# Nanobody mutations at the interface with a winged helix-turn-helix protein

The target is a winged helix-turn-helix domain-containing protein from Methanosarcinaceae.

Target sequence: MTEYMNFKIGEAAGALYHRLEEGECSLNQIKNYLSSNGFDSQMALMAIGWLAREDKIVLNRGSNRWSVRLNE

Starting nanobody, numbered sequentially rather than by an antibody scheme: QVQLVESGGGLAQAGGSLRLSCAASGRTFSALTVAWFRQPPGKEREFVAAGFWFGFFTYYADSVKGRFTISRDNAKNTVYLQMNSLKPEDTAVYYCAARRRPGDLGPDDFDYWGQGTQVTVSS

This is the structural model for those sequences.
Amino acid sequence: MTEYMNFKIGEAAGALYHRLEEGECSLNQIKNYLSSNGFDSQMALMAIGWLAREDKIVLNRGSNRWSVRLNE
Amino acid sequence: QVQLVESGGGLAQAGGSLRLSCAASGRTFSALTVAWFRQPPGKEREFVAAGFWFGFFTYYADSVKGRFTISRDNAKNTVYLQMNSLKPEDTAVYYCAARRRPGDLGPDDFDYWGQGTQVTVSS
Repeated sequence: MTEYMNFKIGEAAGALYHRLEEGECSLNQIKNYLSSNGFDSQMALMAIGWLAREDKIVLNRGSNRWSVRLNE
Repeated sequence: QVQLVESGGGLAQAGGSLRLSCAASGRTFSALTVAWFRQPPGKEREFVAAGFWFGFFTYYADSVKGRFTISRDNAKNTVYLQMNSLKPEDTAVYYCAARRRPGDLGPDDFDYWGQGTQVTVSS
């Protein structure tokens, strides 16, 4: 069970990665996108954390708002 | 478009090992879900293992868990299936498959397929 859940978190991270290839996203845009792919808000946050841990994204806080873009 | 090419199949003795490769071309390999399926003689294609590139999250069919390991090489855009402790029932054509969108682990849930590579395990 844990192994399958970990796999699904990875798939959420993959979906997020594909969306970020099209451009920078706010947290709300990420949550909305992943919800449309069947992932709730908890999974969306885990996907962001996963990509951050893998050094695949930059989290930027400009006017007390978080945005996310691919590293490079 | 993503193209997948399997290699590394062949003949093995029971208890032996083989390493299959799946080379991908096209979009960034690290952004795909990749899975191995196999089709034993006279049977339907069945799930073997799946992985995703970021980190070490993987998932295995119960029948191969502990014996098979999926891994990757980002520089070569290649996924591997290390098959240890081979049994005659592992005899099958092995297929590499991939998709961009999350889904279940059935053959119909994957979009891109390789041509297959034959693995034969003799007793």

All structures and changes in binding described here are computed predictions, not measurements.

## 1. Y59E and R101Q

The Y59E/R101Q mutant is predicted to bind worse than the starting design, which remains the baseline. Binder Tyr59 in CDR2 lies against target Glu3, Tyr4 and Phe7, while Arg101 in CDR3 has no stable partner. The mutant cannot be placed reliably, but glutamate plausibly both removes aromatic packing and brings a negative charge close to target Glu3.

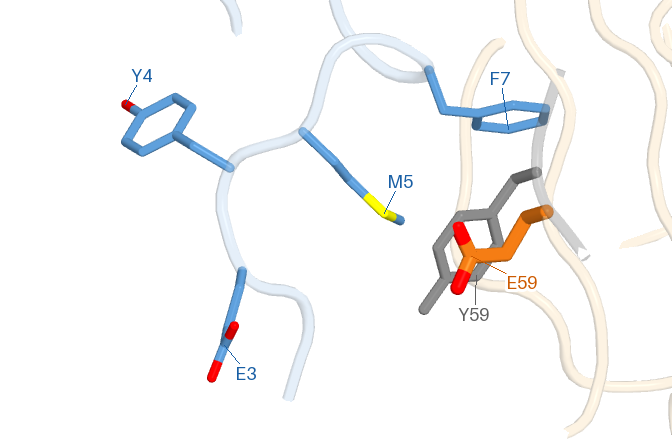
Y59E beside target Glu3, Tyr4, Met5 and Phe7, with the old side chain in gray, the new one in orange and target residues in blue. Dashes in these pictures mark polar contacts in a single prediction; the description keeps to bonds found in a majority of the models.

## 2. A31G and Y59D

Combining A31G with Y59D gives worse predicted binding. In the baseline, Ala31 of CDR1 touches target Tyr17 and hydrogen bonds through its backbone to target His18. No dependable complex emerges for the mutant. Glycine may loosen CDR1, and aspartate again puts an acid where the binder faces target Glu3 and Phe7.

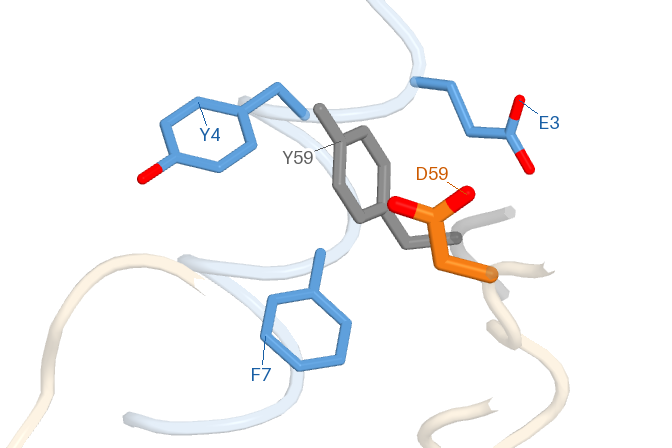
Y59D with target Glu3, Tyr4 and Phe7.

## 3. R99F

R99F alone is predicted to bind worse. Arg99 in CDR3 forms a salt bridge with target Glu11, although it also lies near the positive charge of target Lys8. Phenylalanine can neither pair with the one nor repel the other. The mutant's placement is uncertain, but the outcome suggests that the salt bridge is worth more than the repulsion costs.

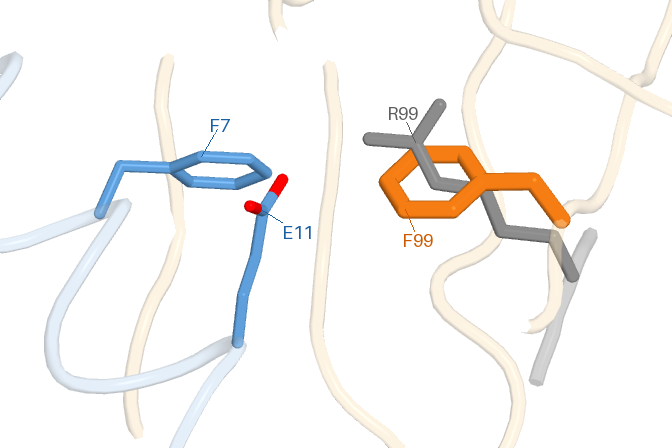
R99F near target Phe7 and Glu11.

## 4. S30R

Predicted binding is about the same with S30R, which is not kept. Ser30 in CDR1 only grazes target Tyr17, whereas arginine reaches target Glu21 and forms a salt bridge. Meanwhile, binder Ala31 leaves Tyr17, and binder Phe54 loses its backbone hydrogen bond to target Trp50 and its contact with target Leu51. These losses appear to offset the new charge pair.

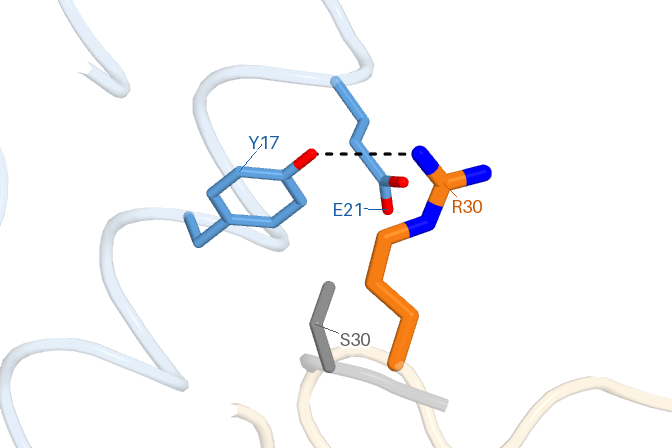
S30R with target Tyr17 and Glu21.

## 5. T33W and F54Y

The mutant carrying T33W and F54Y is predicted to bind worse. Thr33 in CDR1 sits against target Phe7 and Glu11 and hydrogen bonds to the latter. Phe54 in CDR2 meets target Tyr17, Trp50, Leu51, Glu54 and Lys56. Tryptophan may be too large for the threonine site, and the tyrosine hydroxyl may be awkward to bury, but there is no trustworthy model to check either idea.

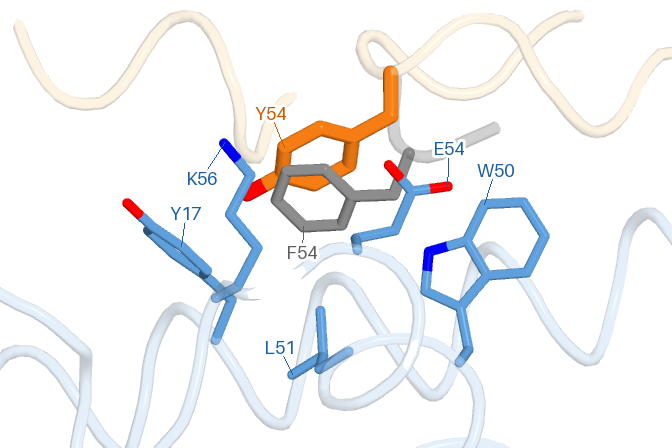
F54Y among target Tyr17, Trp50, Leu51, Glu54 and Lys56.

## 6. A50L and G103L

With A50L and G103L, the nanobody is predicted to bind worse. Ala50 in CDR2 contacts target Phe7, and the backbone of Gly103 in CDR3 hydrogen bonds to target Lys8 and Glu11. Both small residues approach the target closely, so leucine could crowd either site, although the mutant's binding geometry is unresolved.

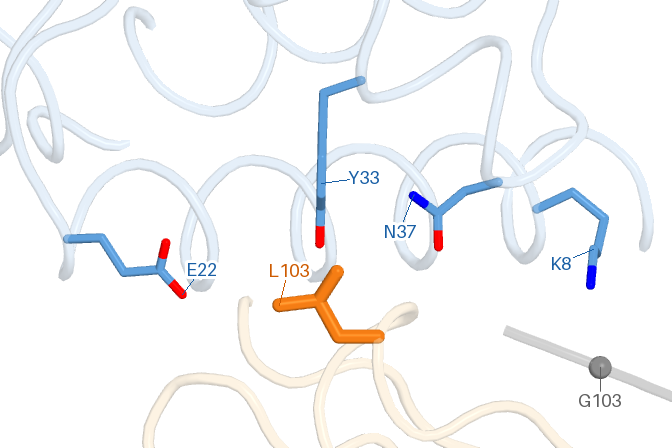
G103L, laid onto the earlier design's pose, with target Lys8, Glu22, Tyr33 and Asn37.

## 7. Y59I and D104T

Y59I together with D104T worsens predicted binding. Asp104 in CDR3 has only a marginal contact with target Tyr4, so the ring of binder Tyr59 seems the likelier loss. Isoleucine is hydrophobic but lacks a flat face to lay against target Tyr4 and Phe7. The paired mutations and an uncertain structure leave this explanation tentative.

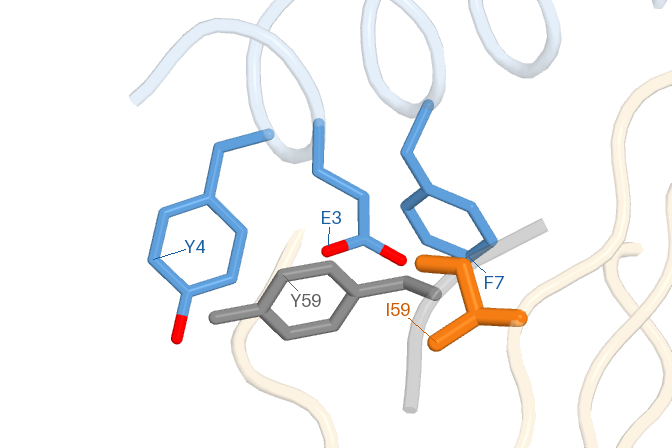
Y59I beside target Glu3, Tyr4 and Phe7.

## 8. G51P

The G51P mutant is predicted to bind worse, and the starting design is still the baseline. Gly51 in CDR2 scarcely reaches target Phe7, and the mutant has no reliable placement, so contacts do not explain the result. Proline restricts the backbone and may distort the stretch that carries binder Phe52 and Phe54.

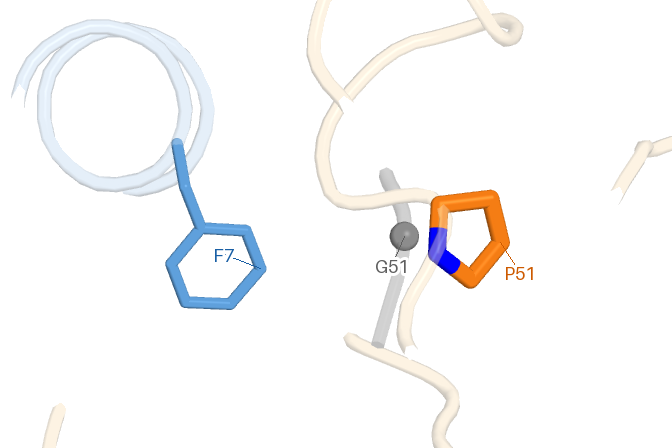
G51P, superimposed on the earlier design's pose, near target Phe7.

## 9. F52S

F52S is predicted to bind better and becomes the baseline. Phe52 in CDR2 rests on target Gly10, Ala13 and Gly14. Serine instead contacts target Phe7, Gly10 and Glu11 and hydrogen bonds to the backbone of Phe7. Glycines leave the main chain of this target helix exposed, so a small polar side chain probably fits it more closely than a bulky ring does.

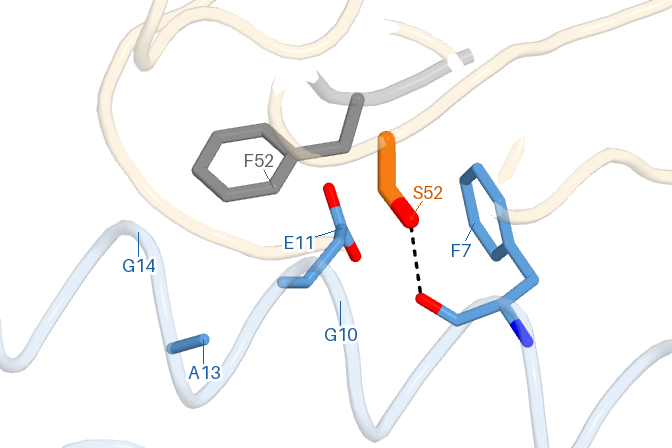
F52S with target Phe7, Gly10, Glu11, Ala13 and Gly14.

## 10. F54W and R100Y

Adding F54W and R100Y leaves predicted binding essentially unchanged, and neither is retained. In this baseline, binder Phe54 contacts target Lys56, and tryptophan does the same. Tyr100 in CDR3 preserves the arginine's packing against target His18 but not its hydrogen bond, while binder Ala31 gains contact with target Gly14. These modest changes may cancel.

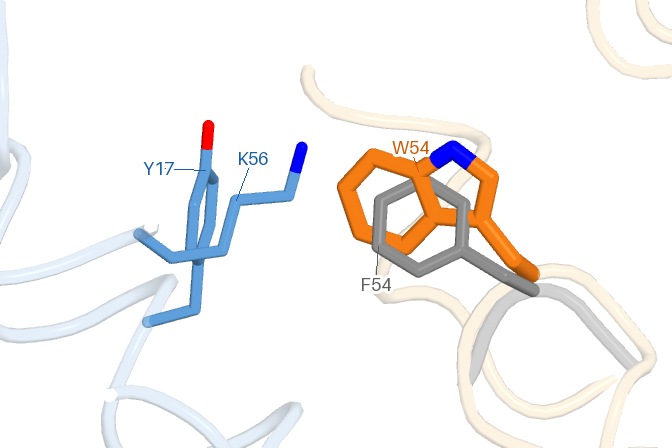
F54W near target Tyr17 and Lys56.

## 11. P102G and D104N

The P102G/D104N mutant is predicted to bind better, and both CDR3 mutations join the baseline. Binder Pro102 lies against target Glu11, Ala15 and Phe39; glycine trades this packing for a hydrogen bond between its backbone and that of target Asn37. Binder Arg101 switches from hydrogen bonding to packing with Asn37, and binder Ala31 meets target Gly14. The new Asn104 has no persistent target contact.

Glycine's flexibility may let the loop settle differently, but a contribution from removing the aspartate's charge cannot be excluded.

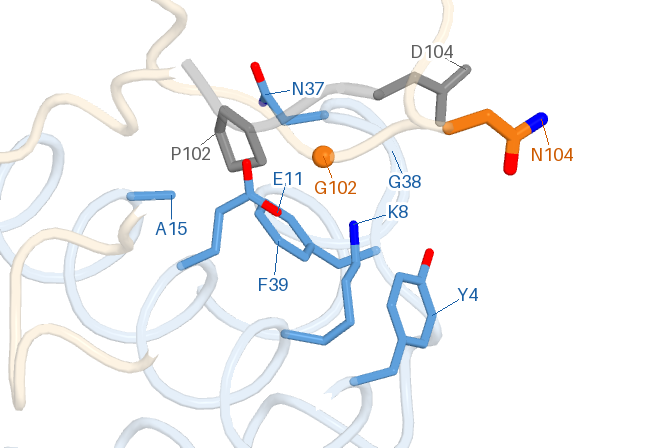
P102G and D104N with target Tyr4, Lys8, Glu11, Ala15, Asn37, Gly38 and Phe39.

## 12. T28L and F56L

With T28L and F56L, the design is predicted to bind far better, and both are carried forward. Neither original residue engages the target consistently. Leu28 in CDR1 now lies against target His18 and Glu21, and Leu56 in CDR2 against target Trp50. Binder Trp53 gains contact with target Gly10, Ala13 and Gly14, as binder Phe54 withdraws from target Ala13, Gly14 and Tyr17.

The leucines seem to extend nonpolar packing while CDR2 rearranges to set a broad indole ring over the helix's small residues. Their separate contributions are unknown.

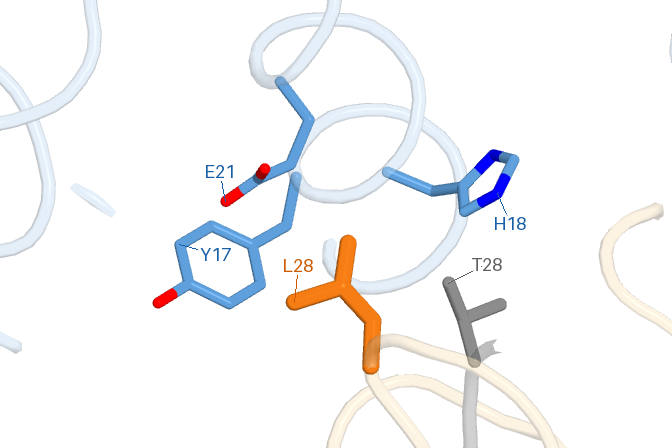
T28L with target Tyr17, His18 and Glu21, the old binder laid onto the new pose.

## 13. S52Y and F57Y

Predicted binding is far worse with S52Y and F57Y. Binder Tyr52 touches only target Glu11 and lacks the serine's hydrogen bond to the target Phe7 backbone. Tyr57 in CDR2 keeps target Asn6 and Trp50 but loses Phe7 and Gly10. Binder Thr33 also leaves Phe7, and binder Trp53 leaves target Gly10 and Ala13.

New contacts elsewhere, including a hydrogen bond from binder Asn104 to target Tyr4, do not compensate. A ring at position 52 probably holds CDR2 off the helix, in line with F52S, though the added hydroxyl at 57 may also matter.

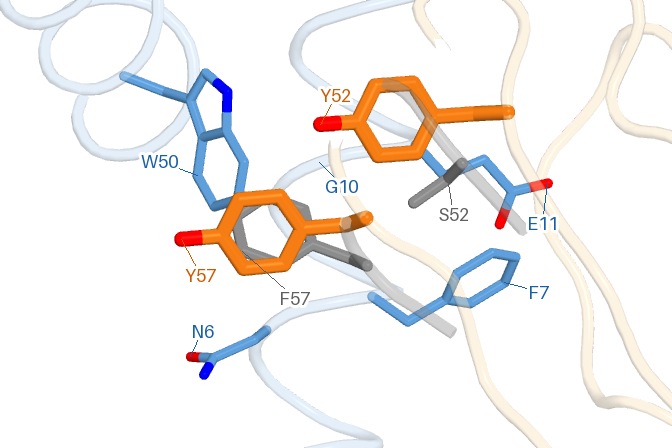
S52Y and F57Y with target Asn6, Phe7, Gly10, Glu11 and Trp50.

## 14. Y59E and R100L

The Y59E/R100L mutant is predicted to bind far worse. Binder Glu59 retains target Tyr4 but loses Glu3 and Phe7, consistent with charge repulsion and the missing ring. Binder Leu100 does not maintain the arginine's contact with target His18. Binder Arg99 is no longer close to target Lys8, but any relief of repulsion appears too small to offset the lost packing.

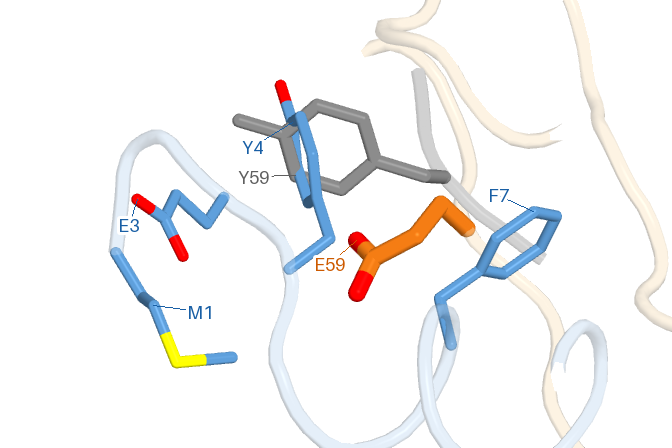
Y59E near target Met1, Glu3, Tyr4 and Phe7.

## 15. G51L and F57V

Pairing G51L with F57V makes predicted binding far worse. Binder Leu51 hardly engages target Phe7, just like the glycine. Binder Val57 keeps target Phe7 and Trp50 but no longer reaches Asn6 or Gly10. Binder Ser52 and Trp53 also lose Gly10, and the serine's hydrogen bond disappears.

Despite gains elsewhere, such as binder Phe54 on target Tyr17, CDR2 appears to be unseated. Added bulk at 51, reduced reach at 57, or both could be responsible.

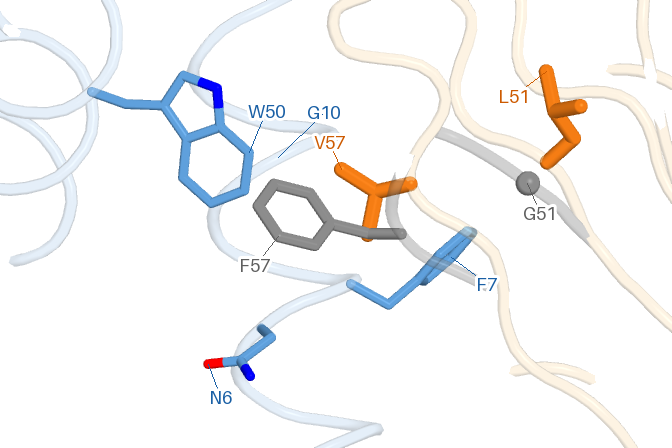
F57V and G51L with target Asn6, Phe7, Gly10 and Trp50.

## 16. L28K

L28K is predicted to bind worse. Binder Lys28 preserves packing with target His18 and Glu21, adding a hydrogen bond to the first and a salt bridge to the second, while binder Leu56 loses target Trp50. The local contacts alone do not explain the decline. The new polar bonds may not repay the cost of stripping water from lysine and losing packing in CDR2.

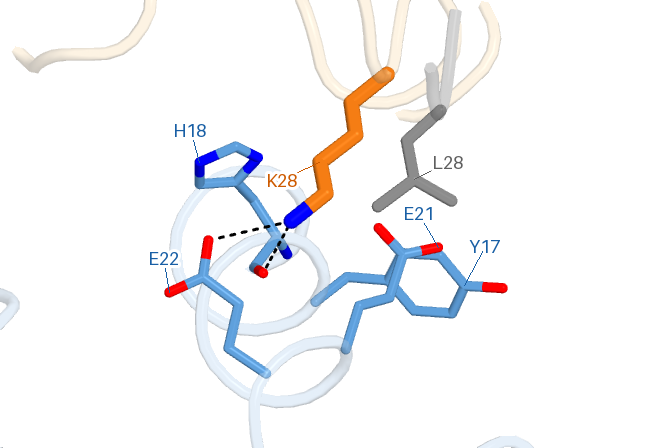
L28K beside target Tyr17, His18, Glu21 and Glu22.

## 17. R101W

The R101W mutant is predicted to bind far worse, so the baseline stands. Like the arginine, binder Trp101 lies against target Asn37, and it adds a hydrogen bond to that residue. Binder Leu105 also gains contact with target Phe7. These contacts do not account for the outcome; the lost charge or an effect of the bulky ring on CDR3 shape might.

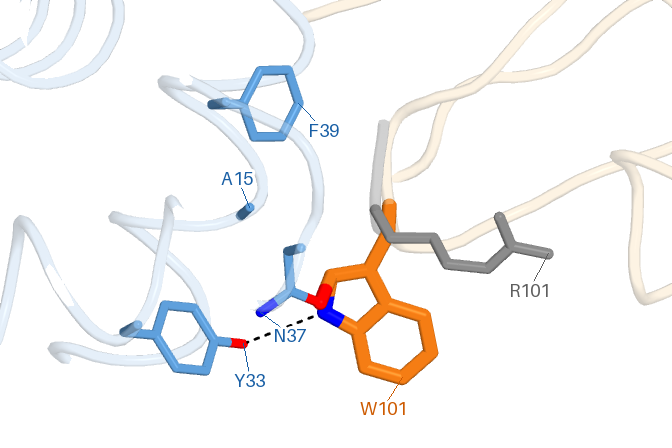
R101W with target Ala15, Tyr33, Asn37 and Phe39.

## The best design and what the target favors

The best design is mutant 12, which carries T28L, F52S, F56L, P102G and D104N. It is predicted to bind far better than the starting nanobody, and its interface is modelled with confidence.

Final sequence: QVQLVESGGGLAQAGGSLRLSCAASGRLFSALTVAWFRQPPGKEREFVAAGSWFGLFTYYADSVKGRFTISRDNAKNTVYLQMNSLKPEDTAVYYCAARRRGGNLGPDDFDYWGQGTQVTVSS

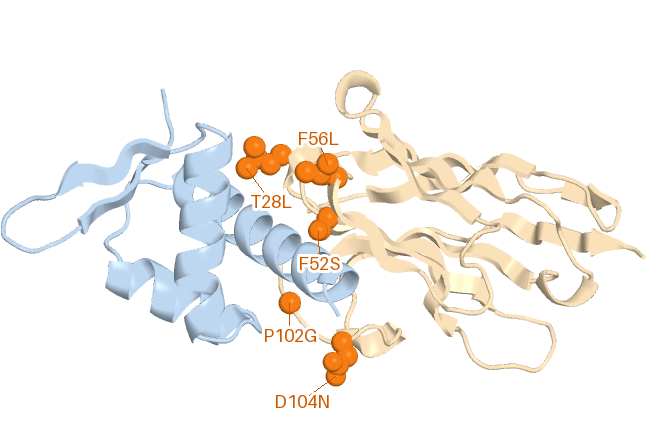
The whole final complex, with the target in pale blue, the binder in pale orange and side chains that differ from the start as orange spheres.

The predictions favor a binder that fits closely along the target helix running through Phe7, Gly10, Glu11 and Gly14. In CDR2, this means a small hydrogen-bonding residue at 52 and aromatic rings nearby: Trp53 spanning target Gly14, Tyr17 and Trp50, Phe57 over target Asn6, Phe7 and Gly10, and Tyr59 against target Glu3, Tyr4 and Phe7. Leucines at binder positions 28 and 56, favored as a pair, add packing at target His18, Glu21 and Trp50.

The favored polar contacts come from binder Thr33 and Arg99, which engage target Glu11, and from binder Gly102 and Gly103, whose backbones bond to target Asn37 and Lys8, respectively.

Single mutations argue against phenylalanine at binder positions 52 and 99, proline at 51, lysine at 28 and tryptophan at 101. Paired mutations suggest, less directly, avoiding acids at 59, loss of the ring at 57 or 59, and extra bulk at 33, 50, 51 or 103. Added salt bridges to target Glu21 bring no predicted gain, and preserving the close fit of CDR2 appears to matter more.